Researcher: The target is a putative pterin-4-alpha-carbinolamine dehydratase from Roseobacteraceae: MTELLSRAELNTFVTPLENTGWTRTHDGHALSKTFVFADFVSAFDWMTRVARISQEMNHHPEWTNVYKTVAVTLTTHDANGLTMKDITLAQDMDKAANA

The starting nanobody, numbered sequentially along its chain: QVQLQESGGGLVQAGGSLRLSCAASGNTSRIKFTGWYRQAPGKERELVASIFSSGTINYADSVKGRFTISRDNAKNTVYLQMNSLKPEDTAVYYCAAWGLYSSDGGYSRSSLEAYWGQGTQVTVSS

Modeller: All structures and outcomes here are computed by a prediction model, so real binding may differ.

Researcher: The nanobody's S110, in CDR3, packs against target E56 and hydrogen-bonds to its backbone. Say whether S110R hurts or helps predicted binding.

Modeller: It hurts. Arginine only grazes target E56, and the neighbouring S111 and L112 lose their backbone hydrogen bonds to target E56 and M57. The long side chain may unsettle the loop, so the starting design remains the current lead.

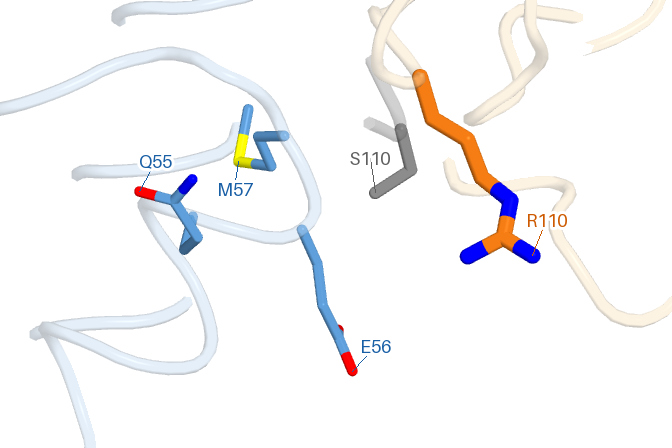
S110R near target Q55, E56 and M57, with the old side chain gray, the new one orange and target residues blue. Each close-up shows one of several predicted models, with close polar atoms joined by dashes; a bond that most other predictions lack is treated as absent in the text.

Researcher: L112, also in CDR3, packs against target M57, K85 and T88 besides making that backbone bond. Does S110A with L112Y improve binding?

Modeller: No, predicted binding is worse. Alanine makes no lasting contact, and tyrosine keeps the packing on target M57 and K85 but loses T88 and the backbone bond. A missing hydroxyl or a bulky ring could each be responsible.

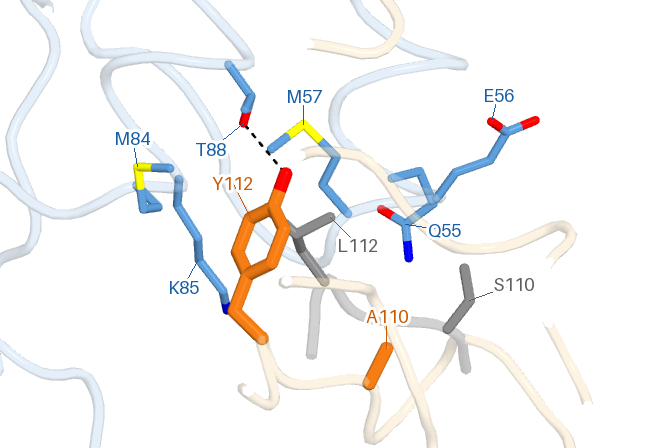
S110A and L112Y with target E56, M57, K85 and T88.

Researcher: S50 in CDR2 just brushes target F13. Would S50R, together with S110T at the E56 contact, make the nanobody stick better?

Modeller: No, the prediction is far worse, and the model cannot place this mutant reliably. Burying a long, charged arginine near target F13 could be costly, but threonine's branching might also matter.

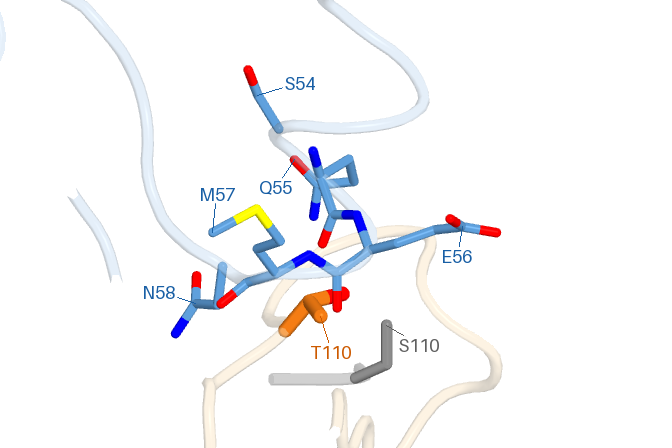
S110T laid onto the earlier design's pose, near target Q55, E56 and M57.

Researcher: Say whether S110L, replacing the serine that bonds to target E56, hurts or helps.

Modeller: It is predicted to hurt badly. Leucine hardly reaches the target, and the backbone bonds from S111 and L112 disappear. A bulky hydrocarbon probably cannot stand in for a small hydroxyl beside the target's backbone.

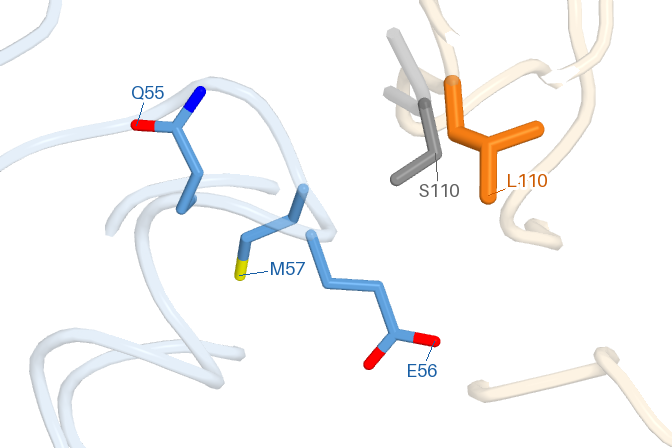
S110L beside target Q55, E56 and M57.

Researcher: S111 in CDR3 bonds backbone to backbone with target E56. Does S111G improve binding?

Modeller: No, it is roughly neutral in the prediction. That bond fades, as does L112's to target M57, while L112 gains packing on target M84. Losing these bonds apparently need not carry a penalty. The current lead stays.

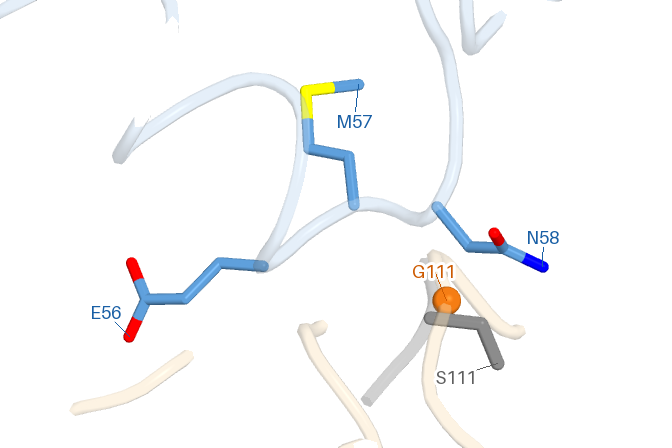
S111G near target E56, M57 and N58.

Researcher: F33 in CDR1 packs against target F13 and M84. Would F33V give a better grip?

Modeller: Yes, predicted binding improves, making this the current lead. Valine only skims target M84 and T88. Framework Y37 gains packing on target E9, while CDR2's F52 and N58 lose packing on target M84 and T12, respectively. The contacts don't explain the gain, though the ring may have crowded the interface.

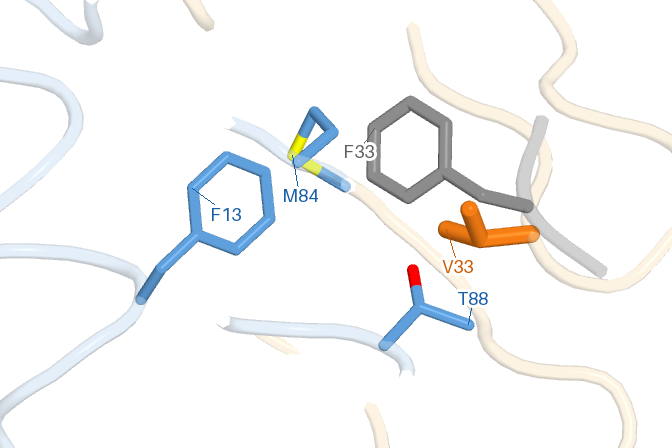
F33V with target F13, M84 and T88.

Researcher: With V33 in place, S110 still bonds to and packs against target E56. Say whether S110R hurts or helps now.

Modeller: Neither, by the prediction. This time arginine forms a salt bridge with target E56, while the S111 and L112 backbone bonds are again lost. The charge pairing may offset the disturbance, so this substitution's effect seems to depend on its surroundings. Serine stays.

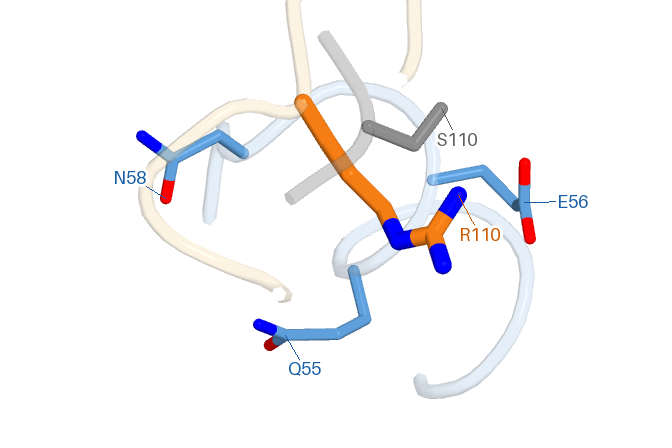
S110R near target Q55, E56 and N58.

Researcher: L112 sits against target M57, K85 and T88. Does L112T improve binding?

Modeller: No, predicted binding is far worse, and no dependable bound structure emerges. Threonine is shorter and more polar, so it probably cannot fill the space that leucine occupies.

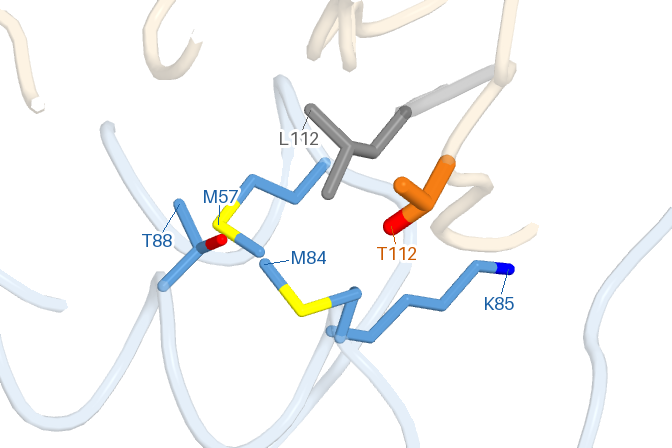
L112T laid onto the earlier design's pose, with target M57, M84, K85 and T88.

Researcher: R30 in CDR1 forms a salt bridge with target E56. Would R30P make the nanobody hold on better?

Modeller: No, it is expected to bind worse. Proline makes no stable contact, and in CDR3, Y107 loses its packing on target Q55 and E56 and S111 its backbone bond. Losing the positive charge is a likely cause, though proline also constrains the loop.

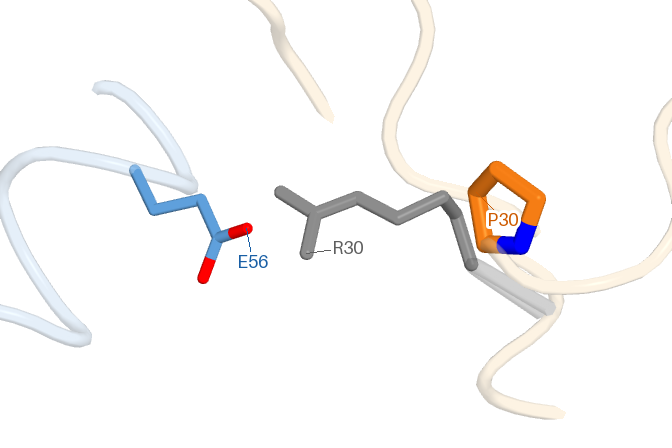
R30P near target E56.

Researcher: K32 in CDR1 packs against target T88 and forms a salt bridge with target D92. T56 in CDR2 packs against and hydrogen-bonds to target Q91. Say whether K32R with T56R hurts or helps.

Modeller: The pair hurts predicted binding. R32 keeps the salt bridge but loses target T88, and R56 keeps its packing but loses the hydrogen bond. Side-chain shape may matter as well as charge, but neither substitution can be singled out.

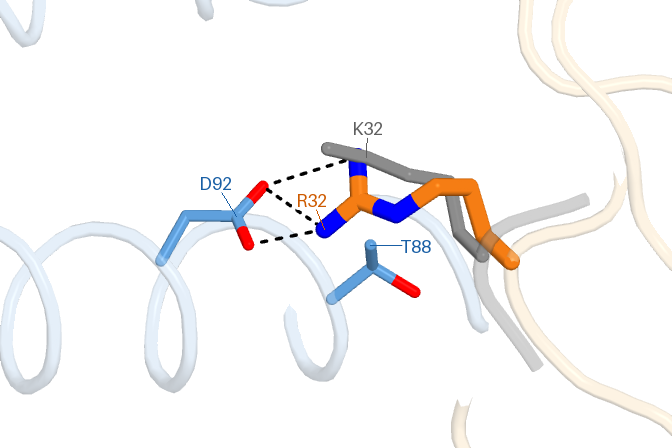
K32R with target T88 and D92.

Researcher: Does S111A, at the backbone contact with target E56, improve binding?

Modeller: No, the predicted effect is roughly neutral. Alanine sits only loosely against the target, and Y107 and S110 lose packing on target E56, while V33 gains some on target M84. As with glycine, the serine hydroxyl seems dispensable. The current lead is unchanged.

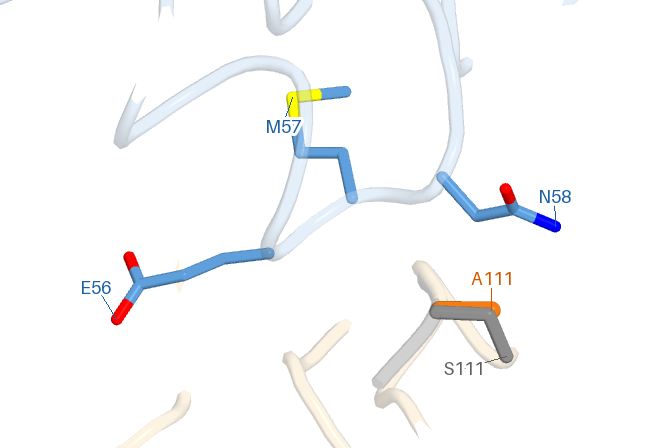
S111A near target E56, M57 and N58.

Researcher: In the current lead, the nanobody's N58 in CDR2 makes only glancing contact with target T12, F13 and P16. Would N58V make it stick better?

Modeller: Yes, modelled binding improves, and this mutant becomes the current lead. Valine packs against those same residues, and the nanobody's T56 and F52 gain packing on target P16 and M84, respectively. This largely nonpolar patch probably suits a compact hydrophobic group better than an amide.

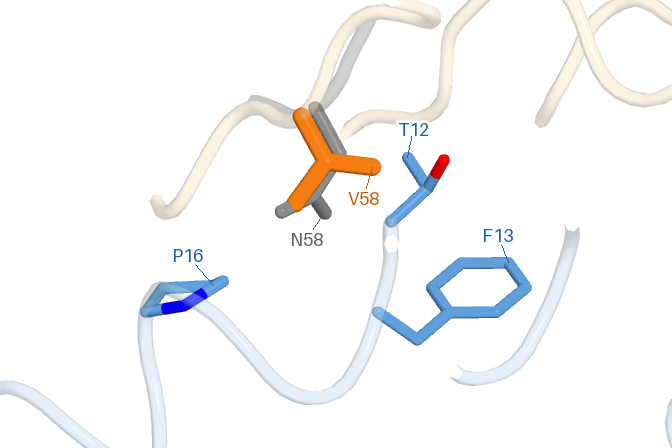
N58V with target T12, F13 and P16.

Researcher: Say whether L112W, replacing the leucine against target M57, K85 and T88, hurts or helps.

Modeller: It hurts predicted binding severely. Tryptophan packs on target M57, M84 and K85, but loses T88 and the backbone bond. Farther away, R30's salt bridge and T56's hydrogen bond also go, suggesting that the large ring shifts the whole nanobody.

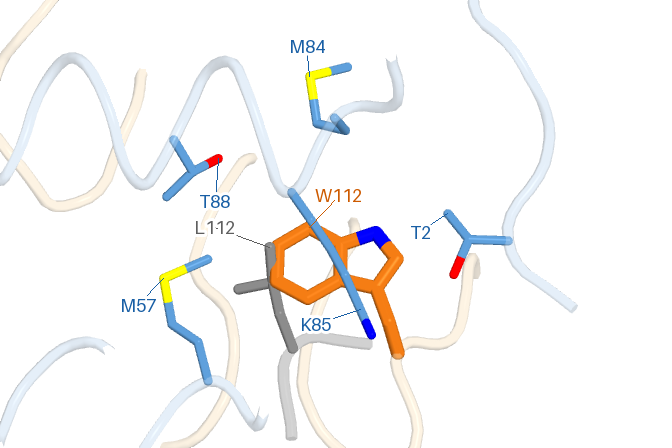
L112W with target M57, M84, K85 and T88.

Researcher: The nanobody's S54 in CDR2 lies just at the edge of target Q91 and K95. Does S54Y improve binding?

Modeller: No, it is predicted to be roughly neutral. Tyrosine packs on target D92 and K95, and Y107 gains contact with target Q55, but F52 loses target M84. There seems to be room for a ring without any net benefit, so it is not kept.

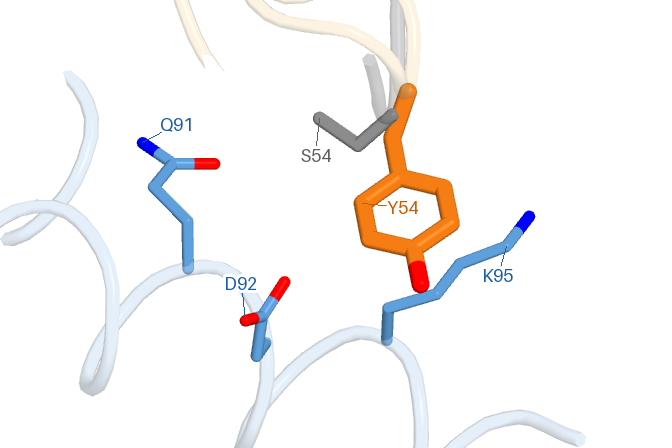
S54Y with target Q91, D92 and K95.

Researcher: Y107 in CDR3 packs against target E56. Would Y107A, together with S54T beside target Q91 and K95, tighten binding?

Modeller: Yes, the prediction improves, and both substitutions enter the current lead. T54 hydrogen-bonds to target Q91 and packs against Q91 and K95, while A107 scarcely meets the target. Threonine's hydroxyl and methyl plausibly suit these long polar side chains, but removing the tyrosine could contribute too.

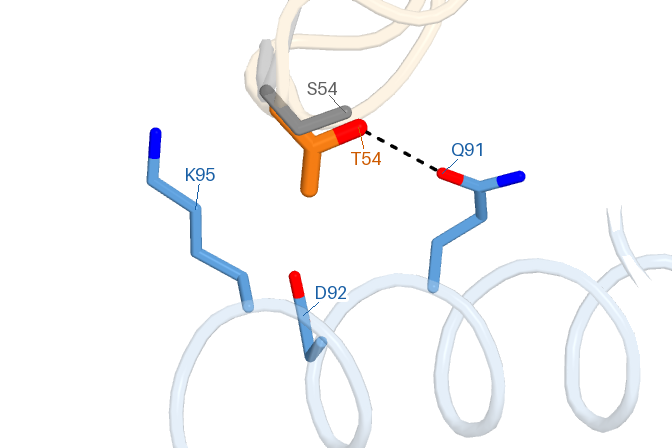
S54T with target Q91, D92 and K95.

Researcher: S111 still makes its backbone bond to target E56. Say whether S111G hurts or helps on this background.

Modeller: Neither, according to the model. Glycine keeps that bond, and S110 gains one to the backbone of target Q55 as L112 loses its bond to target M57. A backbone contact needs no side chain, which may explain the tolerance. Serine is retained.

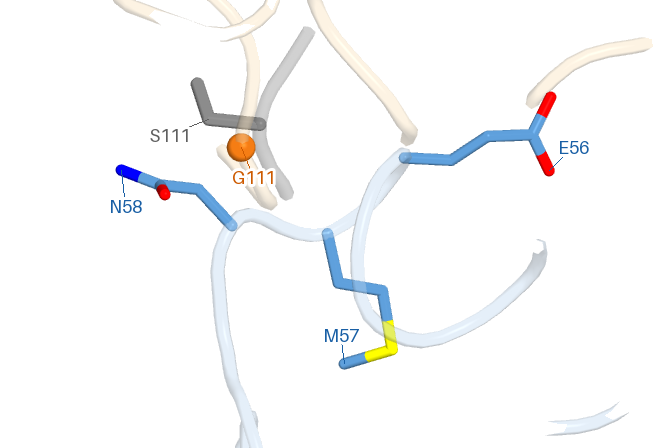
S111G beside target E56, M57 and N58.

Researcher: S110 bonds to target E56, and L112 rests on target M57, K85 and T88. Does S110R with L112Y improve binding?

Modeller: No, computed binding is far worse. Tyrosine adds packing on target M84 and a hydrogen bond to target T88, but positions 110, 111 and 112 lose their bonds to the target's backbone, and arginine forms no salt bridge. The larger side chains may displace the loop, though their effects cannot be separated.

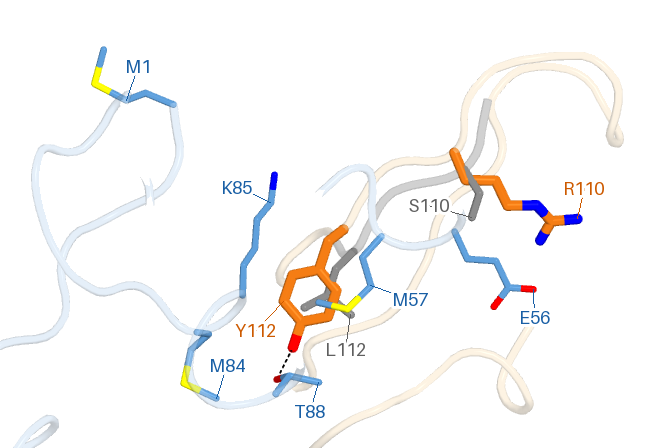
S110R and L112Y with target E56, M57, M84, K85 and T88.

Researcher: R30 and K32 form salt bridges with target E56 and D92, respectively. Would R30N with K32Q make the nanobody stick better?

Modeller: No, predicted binding is worse. The salt bridges vanish, Q32 only brushes target T88, and the S111 and L112 backbone bonds go too. Neutral amides probably cannot replace the attraction to these acidic residues, although the cost of each is unknown.

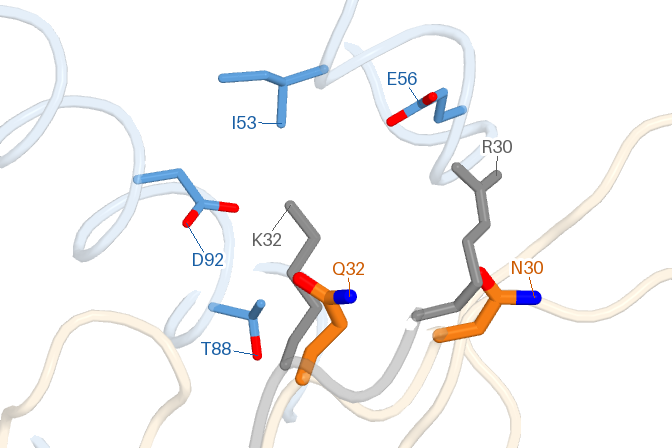
R30N and K32Q with target E56, T88 and D92.

Researcher: Which design comes out best overall?

Modeller: The current lead, carrying F33V, S54T, N58V and Y107A. It is predicted to bind far better than the starting design, with a confidently modelled interface.

Its sequence is: QVQLQESGGGLVQAGGSLRLSCAASGNTSRIKVTGWYRQAPGKERELVASIFSTGTIVYADSVKGRFTISRDNAKNTVYLQMNSLKPEDTAVYYCAAWGLYSSDGGASRSSLEAYWGQGTQVTVSS

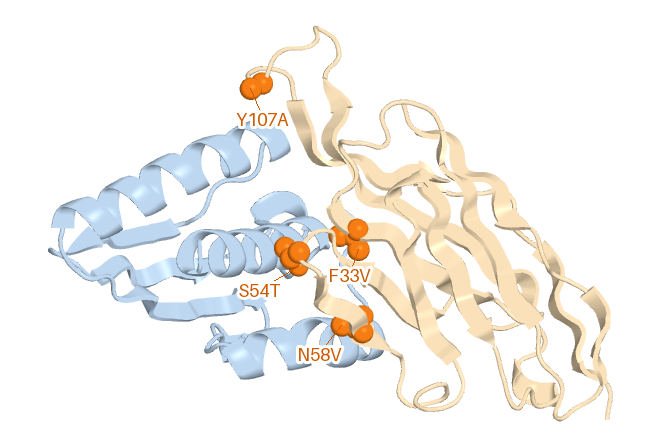
The final complex, with the target pale blue, the nanobody pale orange and side chains that differ from the start as orange spheres.

Researcher: What does this target want from a binder?

Modeller: The predictions favor nonpolar packing flanked by polar and charged contacts. Target T12, F13, P16 and M84 are covered by the nanobody's V33, L47, F52, V58 and W98, with valine preferred to phenylalanine at 33 and to asparagine at 58. Threonines at 54 and 56 hydrogen-bond to target Q91, and R30 and K32 supply positive charges for target E56 and D92. Framework Y37 and R45 reach target E9 and E3, though these, like L47, F52 and W98, are never varied.

In CDR3, the predictions favor a close fit along target E56 and M57: a small serine with its hydroxyl at 110, and a medium-sized hydrophobic leucine at 112. Position 111 accepts glycine or alanine, and the tyrosine at 107 can go, at least alongside S54T. They weigh against leucine at 110, threonine or large rings at 112, and removing the CDR1 charges. Arginine at 110 is at best neutral, and extra contacts from a bulky side chain are no guarantee of better predicted binding.